# Side-chain swaps in a minibinder against the spenito SPOC domain

The starting design was a helical minibinder of 88 residues, set against the SPOC domain of the *Drosophila melanogaster* RNA-binding protein spenito. All structures were modelled, and effects on binding were predicted from them rather than measured.

Target sequence: VPDVARKCSTVWTGALILKSSLFPAKFHLTDGDTDIVESLMRDEEGKHNLRITQRLRLDPPKLDDVQKRIASSSSHAIFMGLAGSTNDTNCDDASVQTRPLRNLVSYLKQKEAAGVISLLNKETEATGVLYAFPPCDFSTELLKRTCHSLTEEGLKEDHLVIVVVRGG

Starting binder sequence: SGAERRYARRLERAILRQMRRVERIYRRYRRVFRRNPRALRRLIMLMQFFEELLEQARTGSDPLENIEFSVEAYSEMLSRLEAKVRAQ

The two are predicted to dock like this:
Amino acid sequence: VPDVARKCSTVWTGALILKSSLFPAKFHLTDGDTDIVESLMRDEEGKHNLRITQRLRLDPPKLDDVQKRIASSSSHAIFMGLAGSTNDTNCDDASVQTRPLRNLVSYLKQKEAAGVISLLNKETEATGVLYAFPPCDFSTELLKRTCHSLTEEGLKEDHLVIVVVRGG
Amino acid sequence: SGAERRYARRLERAILRQMRRVERIYRRYRRVFRRNPRALRRLIMLMQFFEELLEQARTGSDPLENIEFSVEAYSEMLSRLEAKVRAQ
């Protein structure tokens, strides 16, 4: 069992979607506001299927903007995203194919980008943004700062660093 | 470069096509959108996303392949929304 799974609560189970691929994932909270999970981390059907619609280039000005957005937001949350089980997903879209999370991690590393998901609560109209970072200096620093139990061995496991920031 | 400028113009045309498609979908299913404010909100959000992508393509403020990725993703979302409103 990965170090983070032992020490940090799983607070979201579902899937990330990229094009026609669905990636089961479990998000383990390392910092921030668990209310974001209930209020924002669902699709338009109320399911935990979140579609990546933008890529954010991983360069210093872009990453600095993310930090500023976190600092100015009313709340945020940081998670370590690990592989989930196909049995934990609820997707009835025949046009998507399930793939292991490591393929999404590799894709984002190759593109040198974070995945970005725009979030909307249908009931309250609250908004937010989810960033799915591959392992990189920025995202590793976020994890180390927020999860002191994380080891170098735990960091070697394929993972994403998920940052959710509530909108205005 | 000349190739990059051609790519940017191609993306601009693609984005403008999607924005016109949003307008056509609204006109065709106007009665559905009037009674379904959540669907209308999604349509408006998609138009706003295409407007942002258009600005990025025109100003060169983001890598063209990332803009193209988003055009494709939002175009698929628009198709899904159209299918849902057509079924109503």

The binder's third helix lay along the target strand running from R51 to R57, with binder F69 nestled against the strand and binder S70 hydrogen-bonded to its backbone. The preceding binder loop met target R57 and K62, while the second helix covered a neighboring patch around target E44, S118, L120 and E125.

## Y7→F/Q48→R

The double swap Y7→F/Q48→R was predicted to be deleterious relative to the starting design. Neither binder position, in the first and second helices respectively, held a lasting contact with the target before or after. Binder R41 lost its contacts with target L120 and E125, including a salt bridge to the latter, but the link to either swap was unclear.

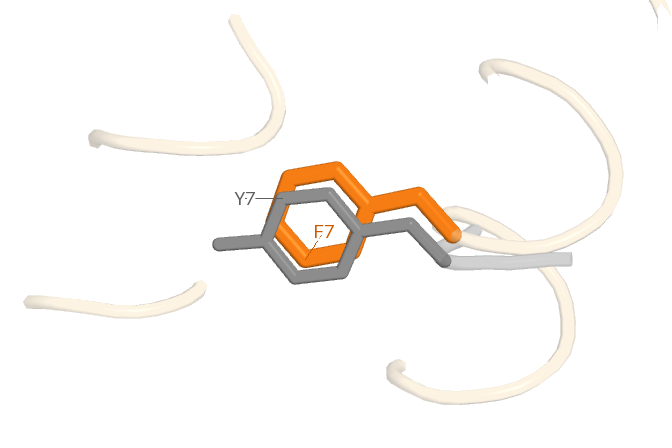
Y7→F, with no target residue near enough to draw; close-ups show old side chains in gray, new ones in orange and target residues in blue. Dashes in these pictures mark polar contacts in a single prediction; only those that persist from model to model count as bonds in the text.

## A14→I/M45→N

Computed binding was essentially unchanged by A14→I/M45→N, so the starting design was retained. Binder position 14, in the first helix, stayed out of the interface. In the second helix, M45 had rested against target L120, which the shorter, polar asparagine only grazed. Either that hydrophobic contact mattered little, or new contacts elsewhere with target R51 and R57 offset its loss.

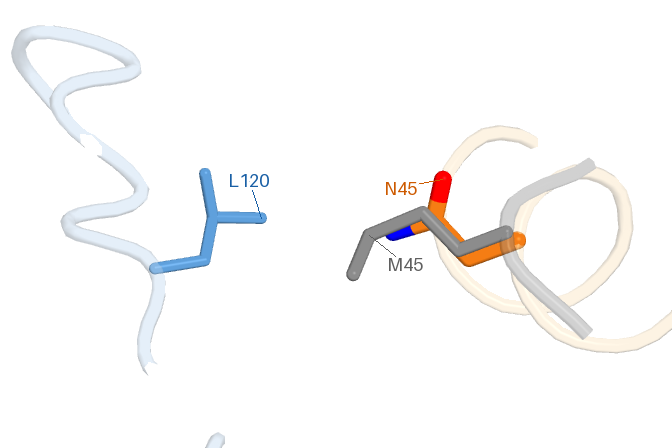
M45→N beside target L120.

## P63→E/S70→A

P63→E/S70→A was computed to be strongly unfavorable. The loop glutamate kept proline's contact with target R57 and added a salt bridge. Alanine, however, lacked the hydroxyl through which binder S70 had bonded to the backbone of target T53, and the backbone hydrogen bond from binder E65 to target R55 also disappeared. A loosened hold on the strand was a plausible cause, although removing the rigid proline could have contributed.

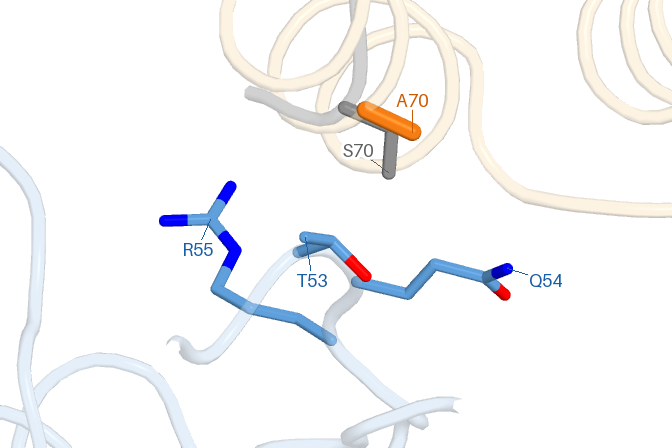
S70→A with target T53, Q54 and R55.

## F49→Y

On its own, F49→Y was predicted to be neutral and was not adopted. The phenylalanine, in the second helix, had leaned on target S118, whereas tyrosine made only glancing contact. Close aromatic packing against this small polar residue appeared to be worth little.

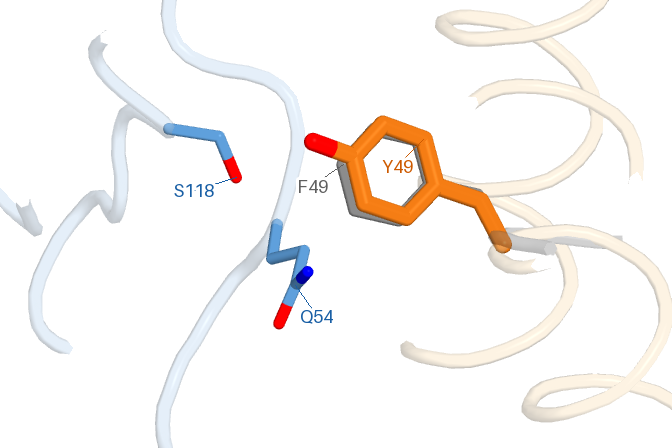
F49→Y near target Q54 and S118.

## E65→D/N66→D

With E65→D/N66→D, computed binding went up slightly, and this mutant became the best design so far. At the start of the third helix, binder D65 kept the backbone hydrogen bond to target R55 and added a salt bridge to it. Binder D66 still lay against R55, but exchanged asparagine's hydrogen bond for salt bridges with target R55 and R57. Short acidic side chains probably suited these arginines, though the two swaps' contributions could not be separated.

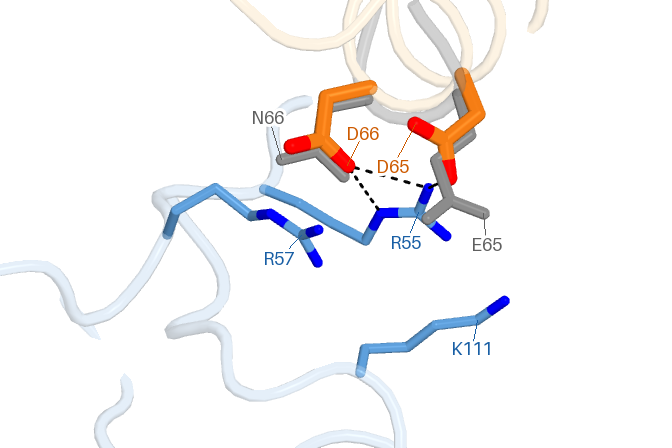
E65→D/N66→D with target R55, R57 and K111.

## S61→W

S61→W was expected to hurt binding and was set aside. The loop serine had no persistent partner, and the much larger tryptophan merely brushed target K62. Packing was lost between binder D66 and target R55, and between binder R38 and target K122. Despite new polar contacts elsewhere, the added bulk may have disturbed the fit.

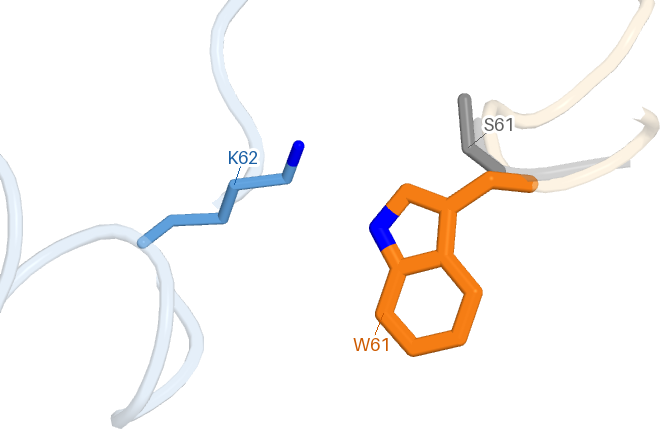
S61→W beside target K62.

## D66→N/A73→V

Computed binding went down with D66→N/A73→V. Restoring asparagine replaced the salt bridges to target R55 and R57 with a hydrogen bond to R55, while valine, further along the third helix, sat against target T53 as alanine had. Binder M45, F49 and D62 also lost contacts. The result was consistent with a preference for negative charge at binder position 66, but valine's branching and poorer helix propensity could also have been responsible.

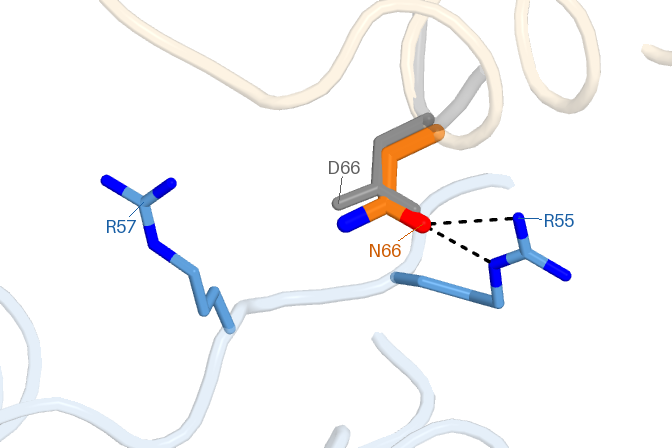
D66→N with target R55 and R57.

## F49→Y/D62→N

F49→Y/D62→N was predicted to be slightly beneficial, and both swaps were carried forward. Tyrosine again only skimmed target S118, and the loop asparagine formed a hydrogen bond with target K62 in place of a salt bridge. Further away, binder R80 gained a hydrogen bond to target S95, and binder K84 a salt bridge to target E45. The earlier neutrality of F49→Y hinted at a role for D62→N, but the background had changed, and the local contacts did not explain the gain.

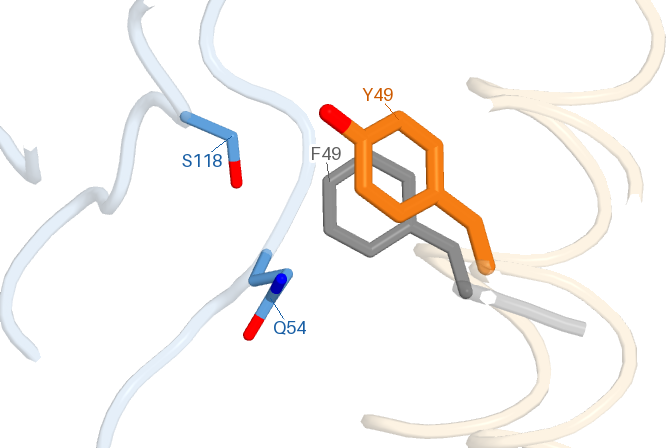
F49→Y shown with target Q54 and S118.

## F69→T/S70→L

Computed binding fell sharply for F69→T/S70→L. Binder F69 had fitted against target L18, K19 and the stretch from I52 to R55, and binder S70 had bonded to the backbone of target T53. The mutant could not be placed reliably on the target, so its contacts were unknown. Losing both the broad aromatic surface and the adjacent hydrogen bond probably removed the binder's main anchor.

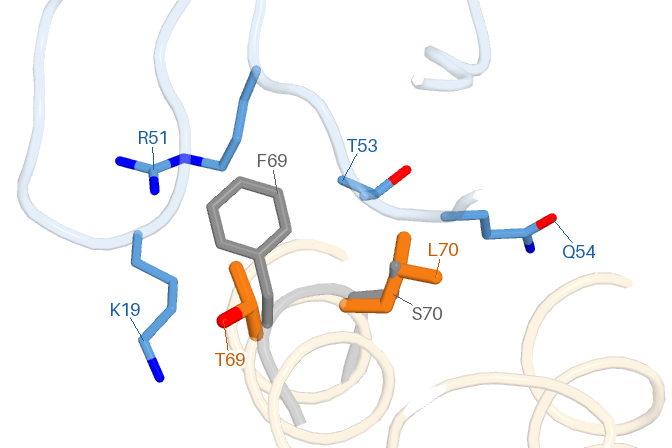
F69→T/S70→L, with the old binder overlaid on the new pose near target K19, R51, T53 and Q54.

## F69→M/K84→N

The F69→M/K84→N mutant was computed to be unfavorable. Methionine preserved the contacts from target I52 to R55 but no longer reached target L18 and K19, suggesting that a flexible chain filled this site less well than a ring. Near the end of the third helix, asparagine gave up the salt bridge from binder K84 to target E45. Either loss could have mattered.

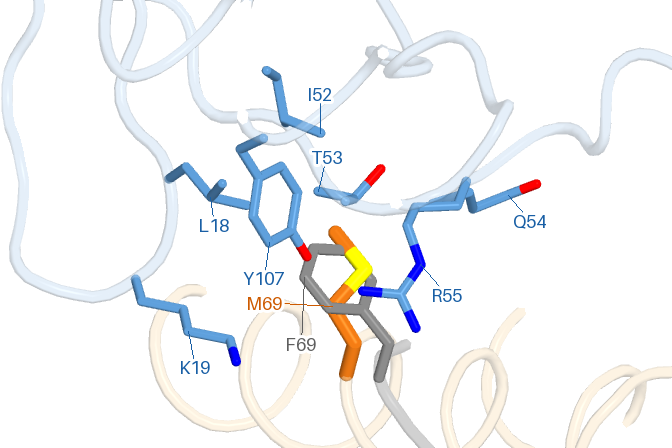
F69→M among target L18, K19, I52 to R55 and Y107.

## M77→E

M77→E left computed binding about where it was, and the best design so far stood. In the third helix, methionine's packing against target R51 gave way to a salt bridge with the same residue. The charge pair may have done no more than repay the lost packing.

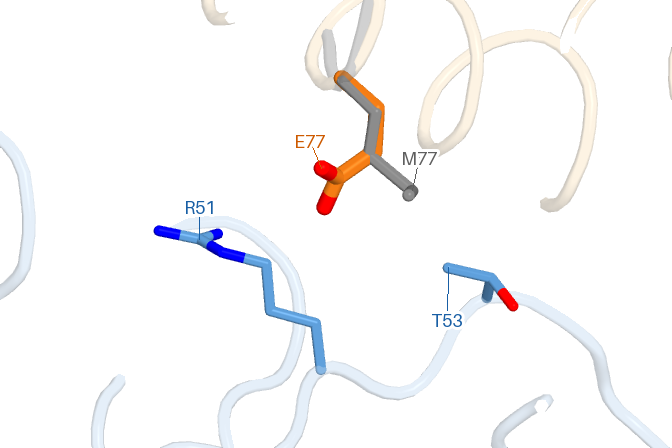
M77→E with target R51 and T53.

## R42→L/M77→E

R42→L/M77→E was expected to help slightly and became the best design so far. Leucine, in the second helix, stayed against target E44 without arginine's salt bridge, while binder E77 only grazed target R51 and T53. Binder Y49 and Y74 gained hydrogen bonds to target S118 and T53, respectively. Since M77→E alone had been neutral on the same background, the gain pointed to R42→L, at least alongside E77. Binder R38 no longer held its charge close to target K122, so reduced repulsion was one possible reason.

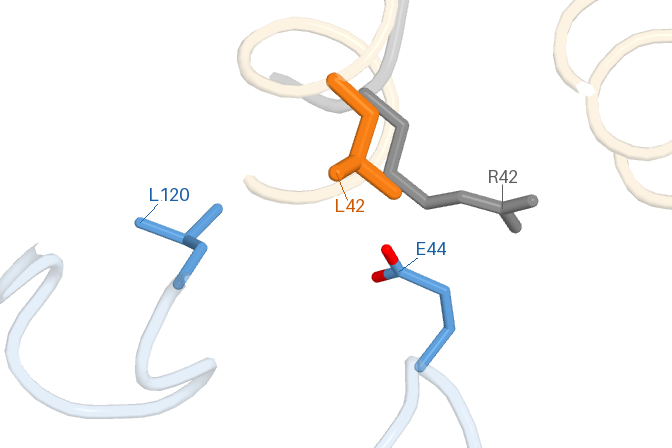
R42→L with target E44 and L120.

## Y49→S

Y49→S was computed to be slightly favorable and was kept. Tyrosine's hydrogen bond to target S118 was lost, serine found no regular partner, and binder Y74 lost its hydrogen bond to target T53. These changes did not account for the improvement, but the ring at binder position 49 appeared dispensable.

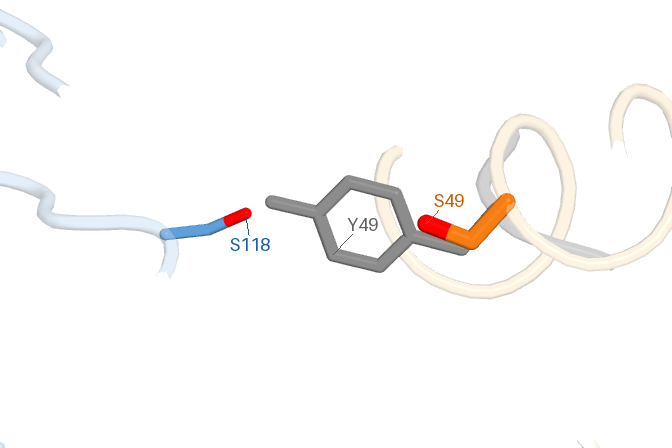
Y49→S near target S118.

## E52→R/N62→D

The predicted effect of E52→R/N62→D was neutral, and neither swap was retained. In the second helix, arginine just reached target Q54, where glutamate had made no lasting contact. Aspartate restored the salt bridge to target K62 in place of a hydrogen bond, suggesting that this lysine accepted either partner.

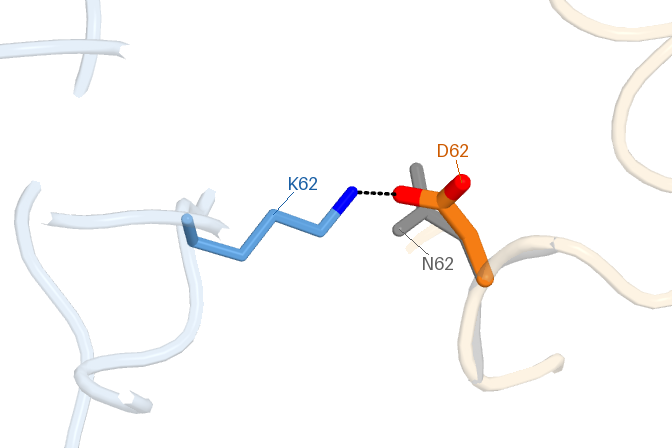
N62→D beside target K62.

## The final design and the target's preferences

The best design overall carried R42→L/F49→S/D62→N/E65→D/N66→D/M77→E. Although each accepted step was slight, its predicted binding was far better than that of the starting design, and its interface was modelled with confidence.

Final binder sequence: SGAERRYARRLERAILRQMRRVERIYRRYRRVFRRNPRALRLLIMLMQSFEELLEQARTGSNPLDDIEFSVEAYSEELSRLEAKVRAQ

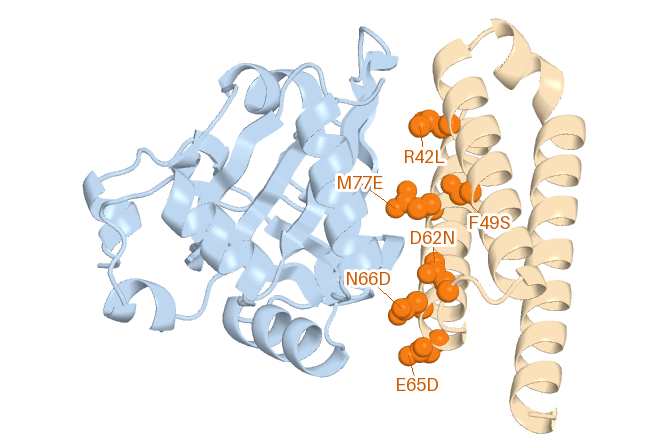
The final complex, with the target in pale blue, the binder in pale orange and side chains that differ from the start as orange spheres.

The predictions favored a binder anchored on the target strand by an aromatic F69 and a small, hydrogen-bonding S70, with aspartates at binder positions 65 and 66 facing target R55. Binder P63 rested against target R57, and binder A73 and Y74 against target T53. On the neighboring patch, leucine was preferred at binder position 42, where it met target E44 and L120, while binder R38 and R41 formed salt bridges with target E44 and E125, respectively.

Binder positions 45, 49, 62 and 77 were more tolerant, and an added salt bridge did not reliably raise computed binding. The predictions argued against tryptophan at binder position 61 and, on the evidence of paired swaps, against giving up the ring of F69, the hydroxyl of S70 or the charge of D66.